# Mutations in a minibinder against aspartate kinase

The target is aspartate kinase from Bacillota.

Target sequence: MNSPISQITTEENVTLITLDNIPANTQDIARIFSAIGKSGVNIDMISQTSPYKGSVNISFSLQDEDLFTVLKTLKSFKADYEDLRIDINSNNVKISLFGEGMKTTPGTAAKTMELLAQNDIDIQLITTSEVDISYLISAADKDKAVKCFKEYFNI

Starting binder sequence: GPLTPAQRRALKRRFGIRLKARYAERLRARGIDASPYEGEDSPFAAEVDDEVWEDLDEVAEEIEREQ

A model of the two together, with the target as the first chain:
């Protein structure tokens, strides 16, 4: 258990944007994200729902300081996508758990989710790879989350 | 533009702070507790509706005039 995670890092001042009711096709999605990229905003953590009744929802993260730029860019798409809804949630922390041991230790993600749940910490977004699990949570929960991970994984 | 990276970050942060302040003002006008949104480092969680879009435009104009 304790060996799968060897490093914890945090990134503060993270905003979550959620786009609801985007047409479920790659051209519309690419159009929106291309525009955001051209505005100079660095997009991180991206999650998309499975298509449902012709639409998808997409959540993504960016630095708090880029909120105005991304909203200005997205405003131009409101005319094109009448049902598009945009939610913002600023002042989050990204907590990244890294470890090569995850490749050989099944259930690491489930354990880290359980630790957050036991501490009453809501998860805004999750991304994973073979050796990295990243959580977006409220900044208010940062110290509690970091503490529970360090204690469990002996870091 | 000719702004330094630090000046550009400060300008971008100013937009966000003012947008949040206008949101808090609307909450107060409706009798809703706005104290969670007070302060530069407090959270900002909202659906972006027509009022927020209007605030975005107004904040941009304010900051432009101050430059």
């Amino acid at each position: 258990m304790n060996s799968p995670i060897s490093q914890i890092t945090t990134e503060e001042n993270v905003t979550l944007i959620t786009l609801d009711n985007i047409p479920a096709n790659t051209q519309d999605i690419a159009r929106i994200f291309s525009a955001i990229g051209k505005s100079g905003v660095n997009i991180d953590m991206i999650s998309q729902t499975s298509p449902y009744k012709g639409s998808v929802n997409i959540s993504f993260s960016l630095q708090d300081e880029d909120l105005f730029t991304v909203l200005k860019t997205l405003k131009s798409f409101k005319a094109d996508y009448e049902d598009l809804r945009i939610d913002i949630n600023s002042n989050n922390v990204k907590i990244s758990l890294f470890g090569e041991g995850m490749k050989t230790t099944p259930g690491t993600a489930a354990k880290t989710m359980e630790l957050l749940a036991q501490n009453d910490i809501d998860i805004q977004l999750i991304t994973t790879s073979e050796v990295d699990i990243s959580y977006l949570i409220s900044a208010a929960d940062k110290d509690k989350a970091v503490k529970c991970f360090k204690e469990y994984f002996n870091i | 533009g000719p702004l330094t990276p630090a000046q550009r970050r400060a300008l971008k942060r100013r937009f966000g702070i003012r947008l949040k302040a206008r949101y808090a003002e609307r909450l107060r006008a409706r009798g809703i507790d706005a104290s969670p949104y007070e302060g530069e480092d407090s959270p900002f969680a909202a659906e972006v509706d027509d009022e927020v879009w209007e605030d975005l435009d107004e904040v941009a104009e304010e900051i432009e005039r101050e430059q």

All structures here are predicted, and every binding outcome is inferred from them rather than measured.

## Trial 1: E47T

The E47T variant is predicted to be a better binder than the starting design, and becomes the incumbent, the best design so far. On the binder's strand, E47 places a negative charge near the target's D87. Threonine instead hydrogen-bonds to D87 and rests against target R85, so the gain probably comes from exchanging repulsion for a compatible polar contact.

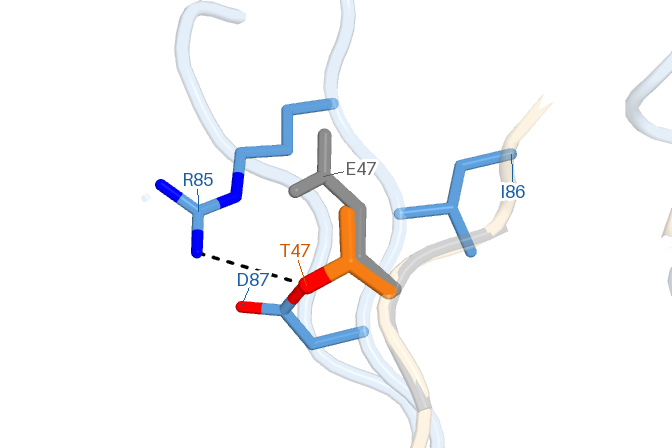
E47T beside target R85, I86 and D87, with the old side chain in gray, the new in orange and target residues in blue. Dashes in these pictures mark polar contacts in a single prediction; the description keeps to bonds found in a majority of the models.

## Trial 2: A60E

Following A60E, the target is expected to be bound worse than by the incumbent. In the binder's second helix, A60 lies against target F68. Glutamate leaves that ring and forms a salt bridge with target K72, which in this setting apparently does not repay the lost nonpolar contact. Alanine stays.

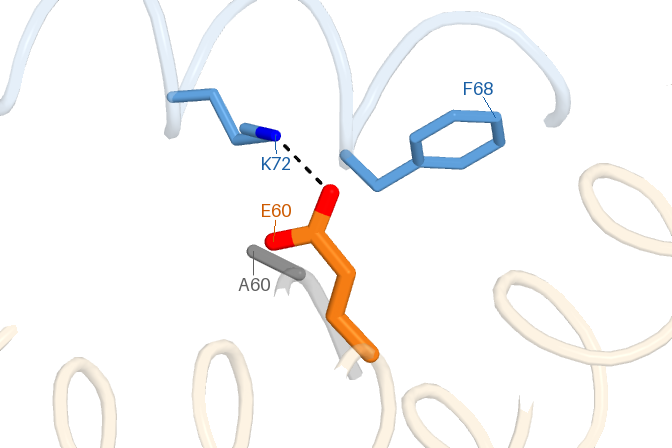
A60E with target F68 and K72.

## Trial 3: G16L

Next to the incumbent, the G16L variant is modelled to bind better, and it is carried forward. G16, in the binder's first helix, has no consistent contact with the target, whereas leucine reaches target D64. The added packing may explain the gain, as may leucine's greater tendency to form a helix.

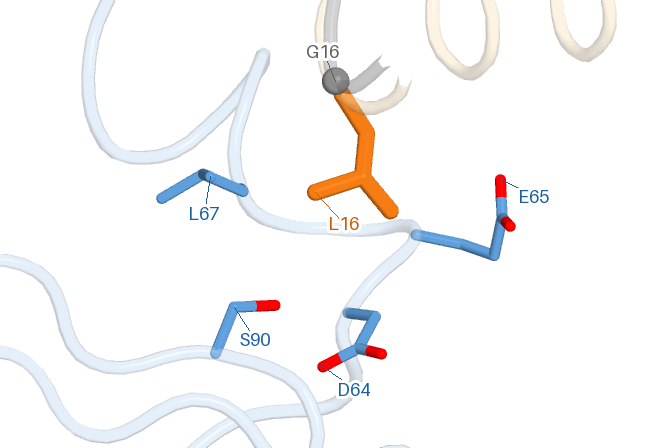
G16L among target D64, E65, L67 and S90.

## Trial 4: S42Q+D57G

When S42Q+D57G is applied, predicted binding weakens, and neither mutation is kept. The binder's loop residue S42 has a backbone hydrogen bond to target N91, which glutamine only grazes. In the second helix, D57G removes a salt bridge to target K75. Other contacts shift too, with binder K12 moving from target F68 to E65 and D66. Losing a salt bridge and putting glycine in a helix are plausible costs, but the two mutations' effects cannot be separated.

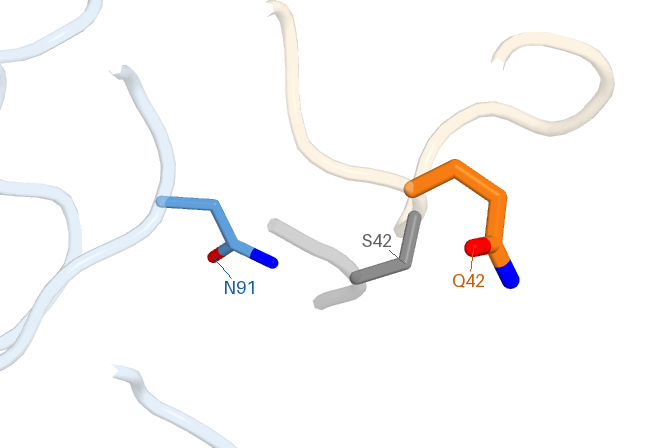
S42Q beside target N91.

## Trial 5: F15L

The F15L mutant is expected to bind less avidly than the incumbent, which stands. From the first helix, binder F15 covers a hydrophobic patch formed by target L67, F68 and L71. The smaller leucine misses L71, while binder K12 and I63 lose contact with F68. New salt bridges from binder R8 to target E65 and D66 seem insufficient to offset the reduced packing.

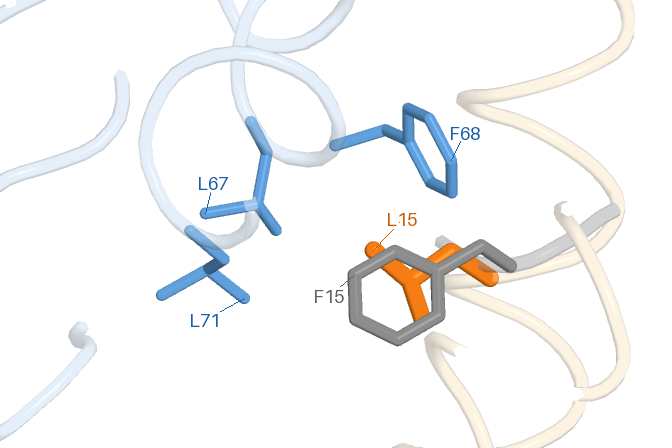
F15L against target L67, F68 and L71.

## Trial 6: F15Y

The F15Y variant is computed to be about as good a binder as the incumbent, and is not adopted. Tyrosine retains only target F68 of the patch, but binder L16 reaches target L67 and binder K12 pairs with target D66. These adjustments, or the preserved aromatic ring, may explain why tyrosine is tolerated where leucine is not.

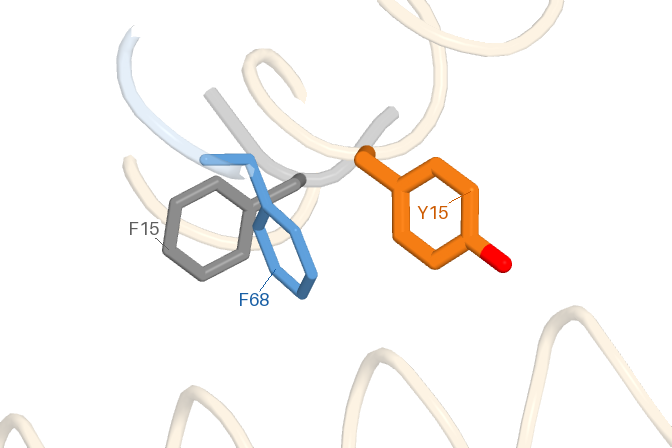
F15Y beside target F68, with the old binder superimposed on the new pose.

## Trial 7: F44I

With F44I, the target is predicted to be bound worse than by the incumbent, so phenylalanine remains. In the loop before the binder's strand, F44 contacts target I88 and S90. Isoleucine preserves the backbone hydrogen bonding to S90 but loses I88, suggesting that the reach of the ring matters beyond hydrophobicity alone.

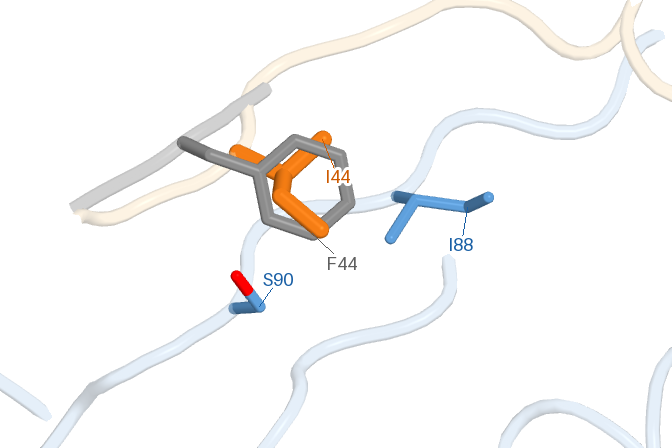
F44I with target I88 and S90.

## Trial 8: S42T

Compared with the incumbent, the S42T variant binds about equally well in the prediction, and serine is retained. Threonine gives up the binder loop's backbone hydrogen bond to target N91 and only brushes target S90. That bond therefore appears to contribute little.

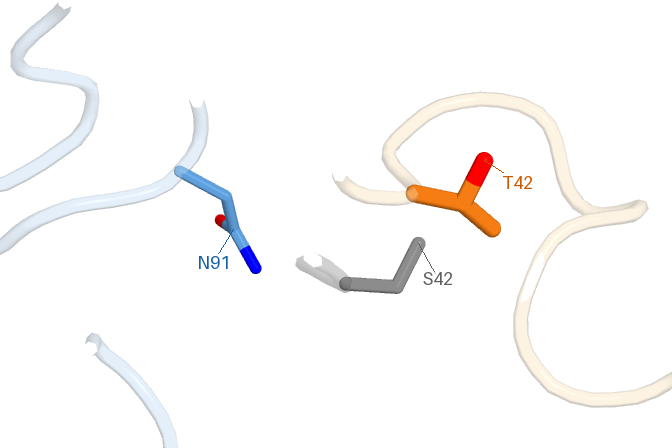
S42T near target N91.

## Trial 9: K12W+F44Q

When K12W+F44Q is applied, modelled binding weakens greatly, and the pair is discarded. At binder position 12, in the first helix, tryptophan meets target D64 and E65 where lysine met F68. Binder Q44 keeps the backbone hydrogen bond with target S90 but loses the packing against I88 and S90, and binder V48 also parts from I88. Uncovering I88 would fit the F44I result, although either mutation could contribute to the large drop.

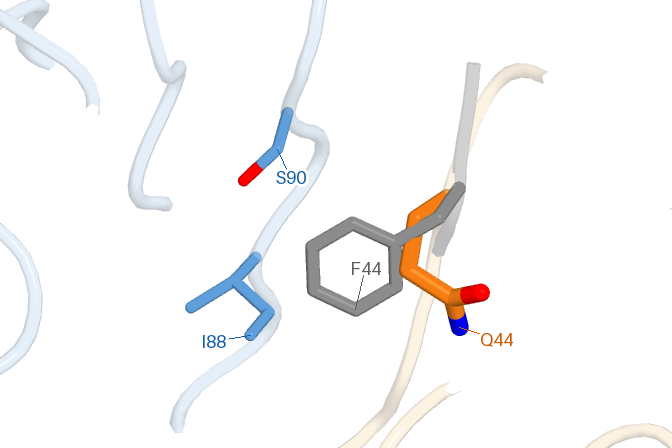
F44Q with target I88 and S90.

## Trial 10: A46L

The A46L mutant is predicted to bind more avidly than the incumbent and replaces it. Either residue in the binder's strand makes the same backbone hydrogen bond with target I88, so direct contacts do not explain the gain. Binder L16 and F44 both acquire contact with target L67, which suggests that leucine may help to position the surrounding side chains.

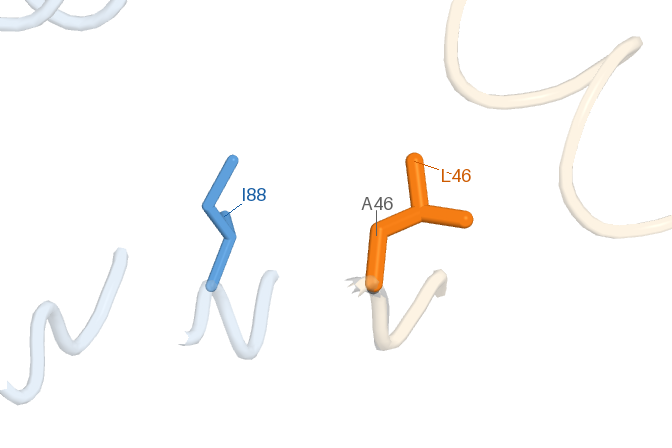
A46L opposite target I88.

## Trial 11: F15L

In the design carrying L46, the F15L variant is predicted to be a worse binder than the incumbent, and F15 stays. Leucine again touches target L67 and F68 without reaching L71, and binder L16 loses its contact with L67. The same result in two backgrounds supports a preference for a large aromatic side chain here.

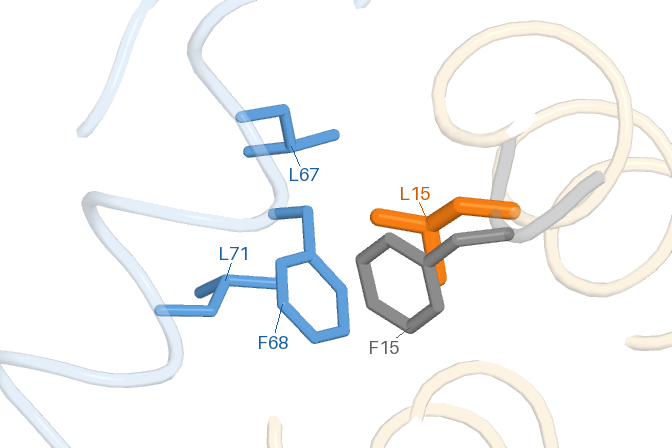
F15L with target L67, F68 and L71.

## Trial 12: R8L+A60E

Following R8L+A60E, the target is expected to be bound better than by the incumbent, and both mutations are carried forward. Position 8, in the binder's first helix, makes no consistent target contact as either arginine or leucine. Binder E60 forms its salt bridge with target K72, this time while staying against target F68. Around that ring, binder L11 gains contact as K12 and V59 lose it.

Holding both F68 and K72 may distinguish this result from trial 2. However, R8L is not tested alone and the background now includes L16 and L46, so neither mutation can take the credit.

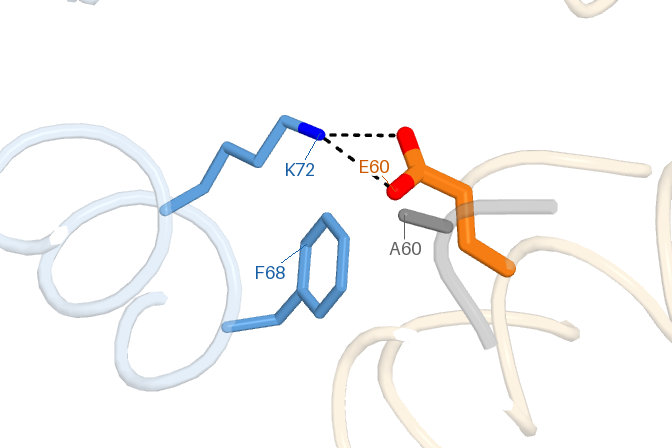
A60E beside target F68 and K72.

## Trial 13: L11F+A45E

Next to the incumbent, the L11F+A45E variant is modelled to bind about equally well, and is not kept. In the binder's first helix, L11 touches target F68, while phenylalanine finds no consistent partner. Binder K12 and V59 return to F68, perhaps compensating. At strand position 45, alanine and glutamate both only skim target I88 and N89.

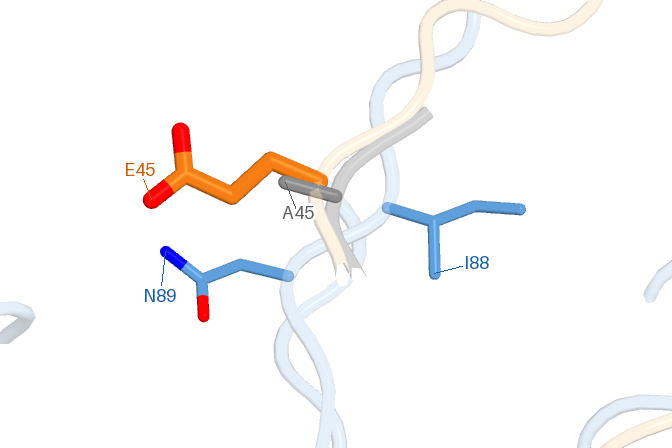
A45E near target I88 and N89.

## Trial 14: A45E

When A45E is applied alone, predicted binding is essentially unchanged, and the incumbent stands. Glutamate settles against target N89, which alanine scarcely reaches, but the extra contact brings no evident benefit. This position in the binder's strand seems to accept either side chain.

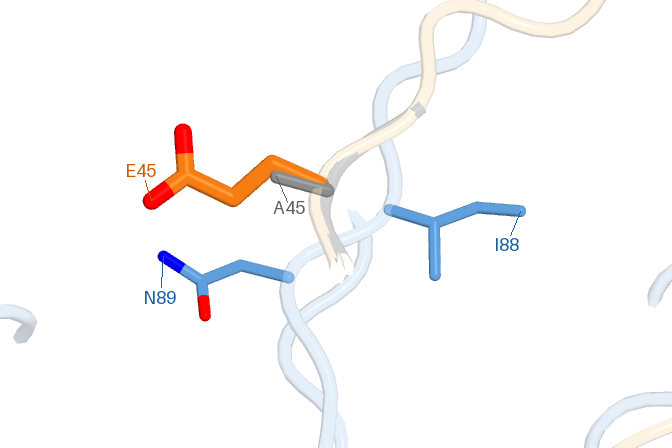
A45E with target I88 and N89.

## Trial 15: L46E

The L46E mutant is expected to bind far less avidly than the incumbent, so leucine is retained. The backbone hydrogen bond with target I88 survives, yet binder L11, L16 and P43 lose their contacts with target F68, L67 and N91 respectively. Regained contacts from binder K12 and V59 do not rescue the design. With leucine ahead of alanine and glutamate far behind leucine, position 46 probably provides hydrophobic support for the binding surface, which a charge disrupts.

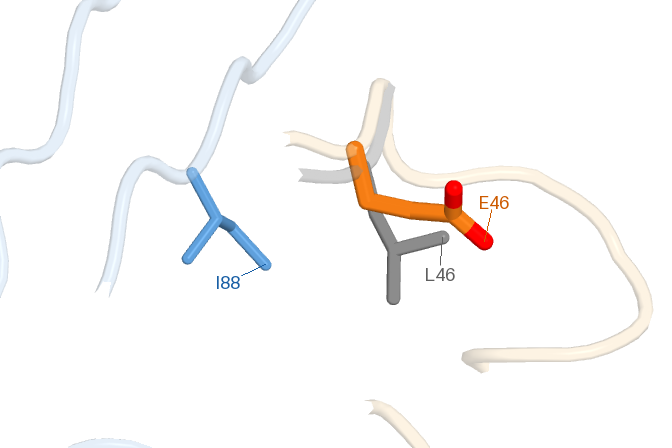
L46E opposite target I88.

## Trial 16: S42A

The S42A variant is computed to be about as good a binder as the incumbent, and is not adopted. In this background, neither serine nor alanine at this binder loop position consistently touches the target, in keeping with the tolerance seen for threonine.

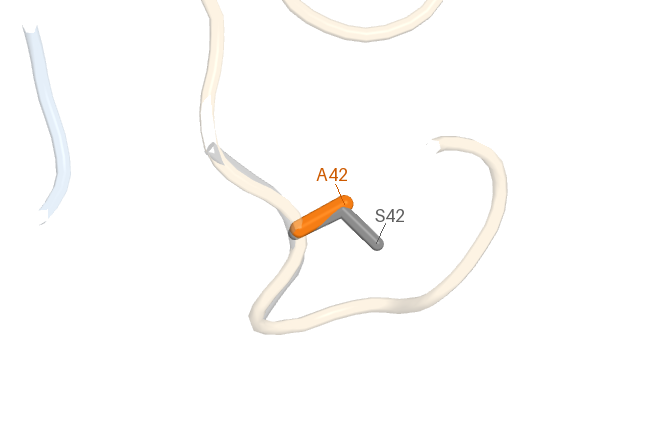
S42A, with no target residue near enough to be drawn.

## The final design and what the predictions favor

The best design carries R8L+G16L+A46L+E47T+A60E. It is predicted to bind far better than the starting design, and its interface is modelled with confidence.

Final binder sequence: GPLTPAQLRALKRRFLIRLKARYAERLRARGIDASPYEGEDSPFALTVDDEVWEDLDEVEEEIEREQ

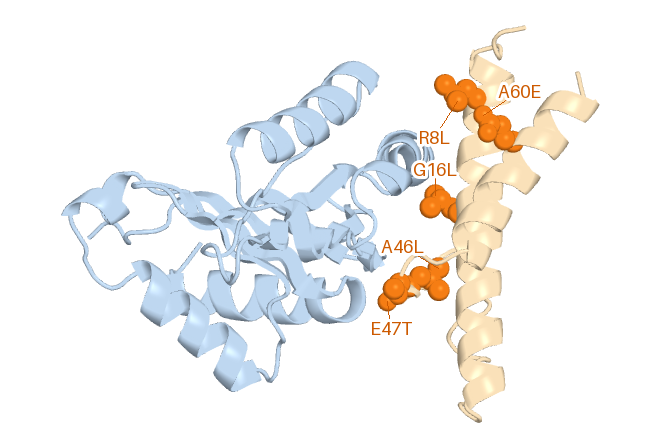
The whole final complex, with the target in pale blue, the binder in pale orange and side chains that differ from the start as orange spheres.

The predictions favor a binder that pairs with the target's strand and covers the neighboring helix. The backbones of binder F44, L46 and V48 hydrogen-bond to those of target S90, I88 and I86 respectively. Along this stretch, the preferred side chains are an aromatic ring at 44 that reaches target I88, a sizeable hydrophobic residue at 46, and a neutral hydrogen-bonding residue at 47 facing target D87.

Against the target's helix, the predictions favor an aromatic residue at binder position 15, over target L67, F68 and L71, and leucine rather than glycine at 16. Binder W53 and L56 add packing and binder D57 pairs with target K75, although none of these is varied alone. Glutamate at binder position 60 accompanies a gain only in the design that also carries L8, where it holds both target F68 and K72. Binder positions 42 and 45 tolerate the single substitutions tried.

The changes to avoid in the binder are an acidic residue at 46 or 47 and the replacement of the ring at 15 or 44 with a smaller aliphatic side chain. Nor do the predictions favor gaining a salt bridge at the expense of the mutated residue's own hydrophobic contact.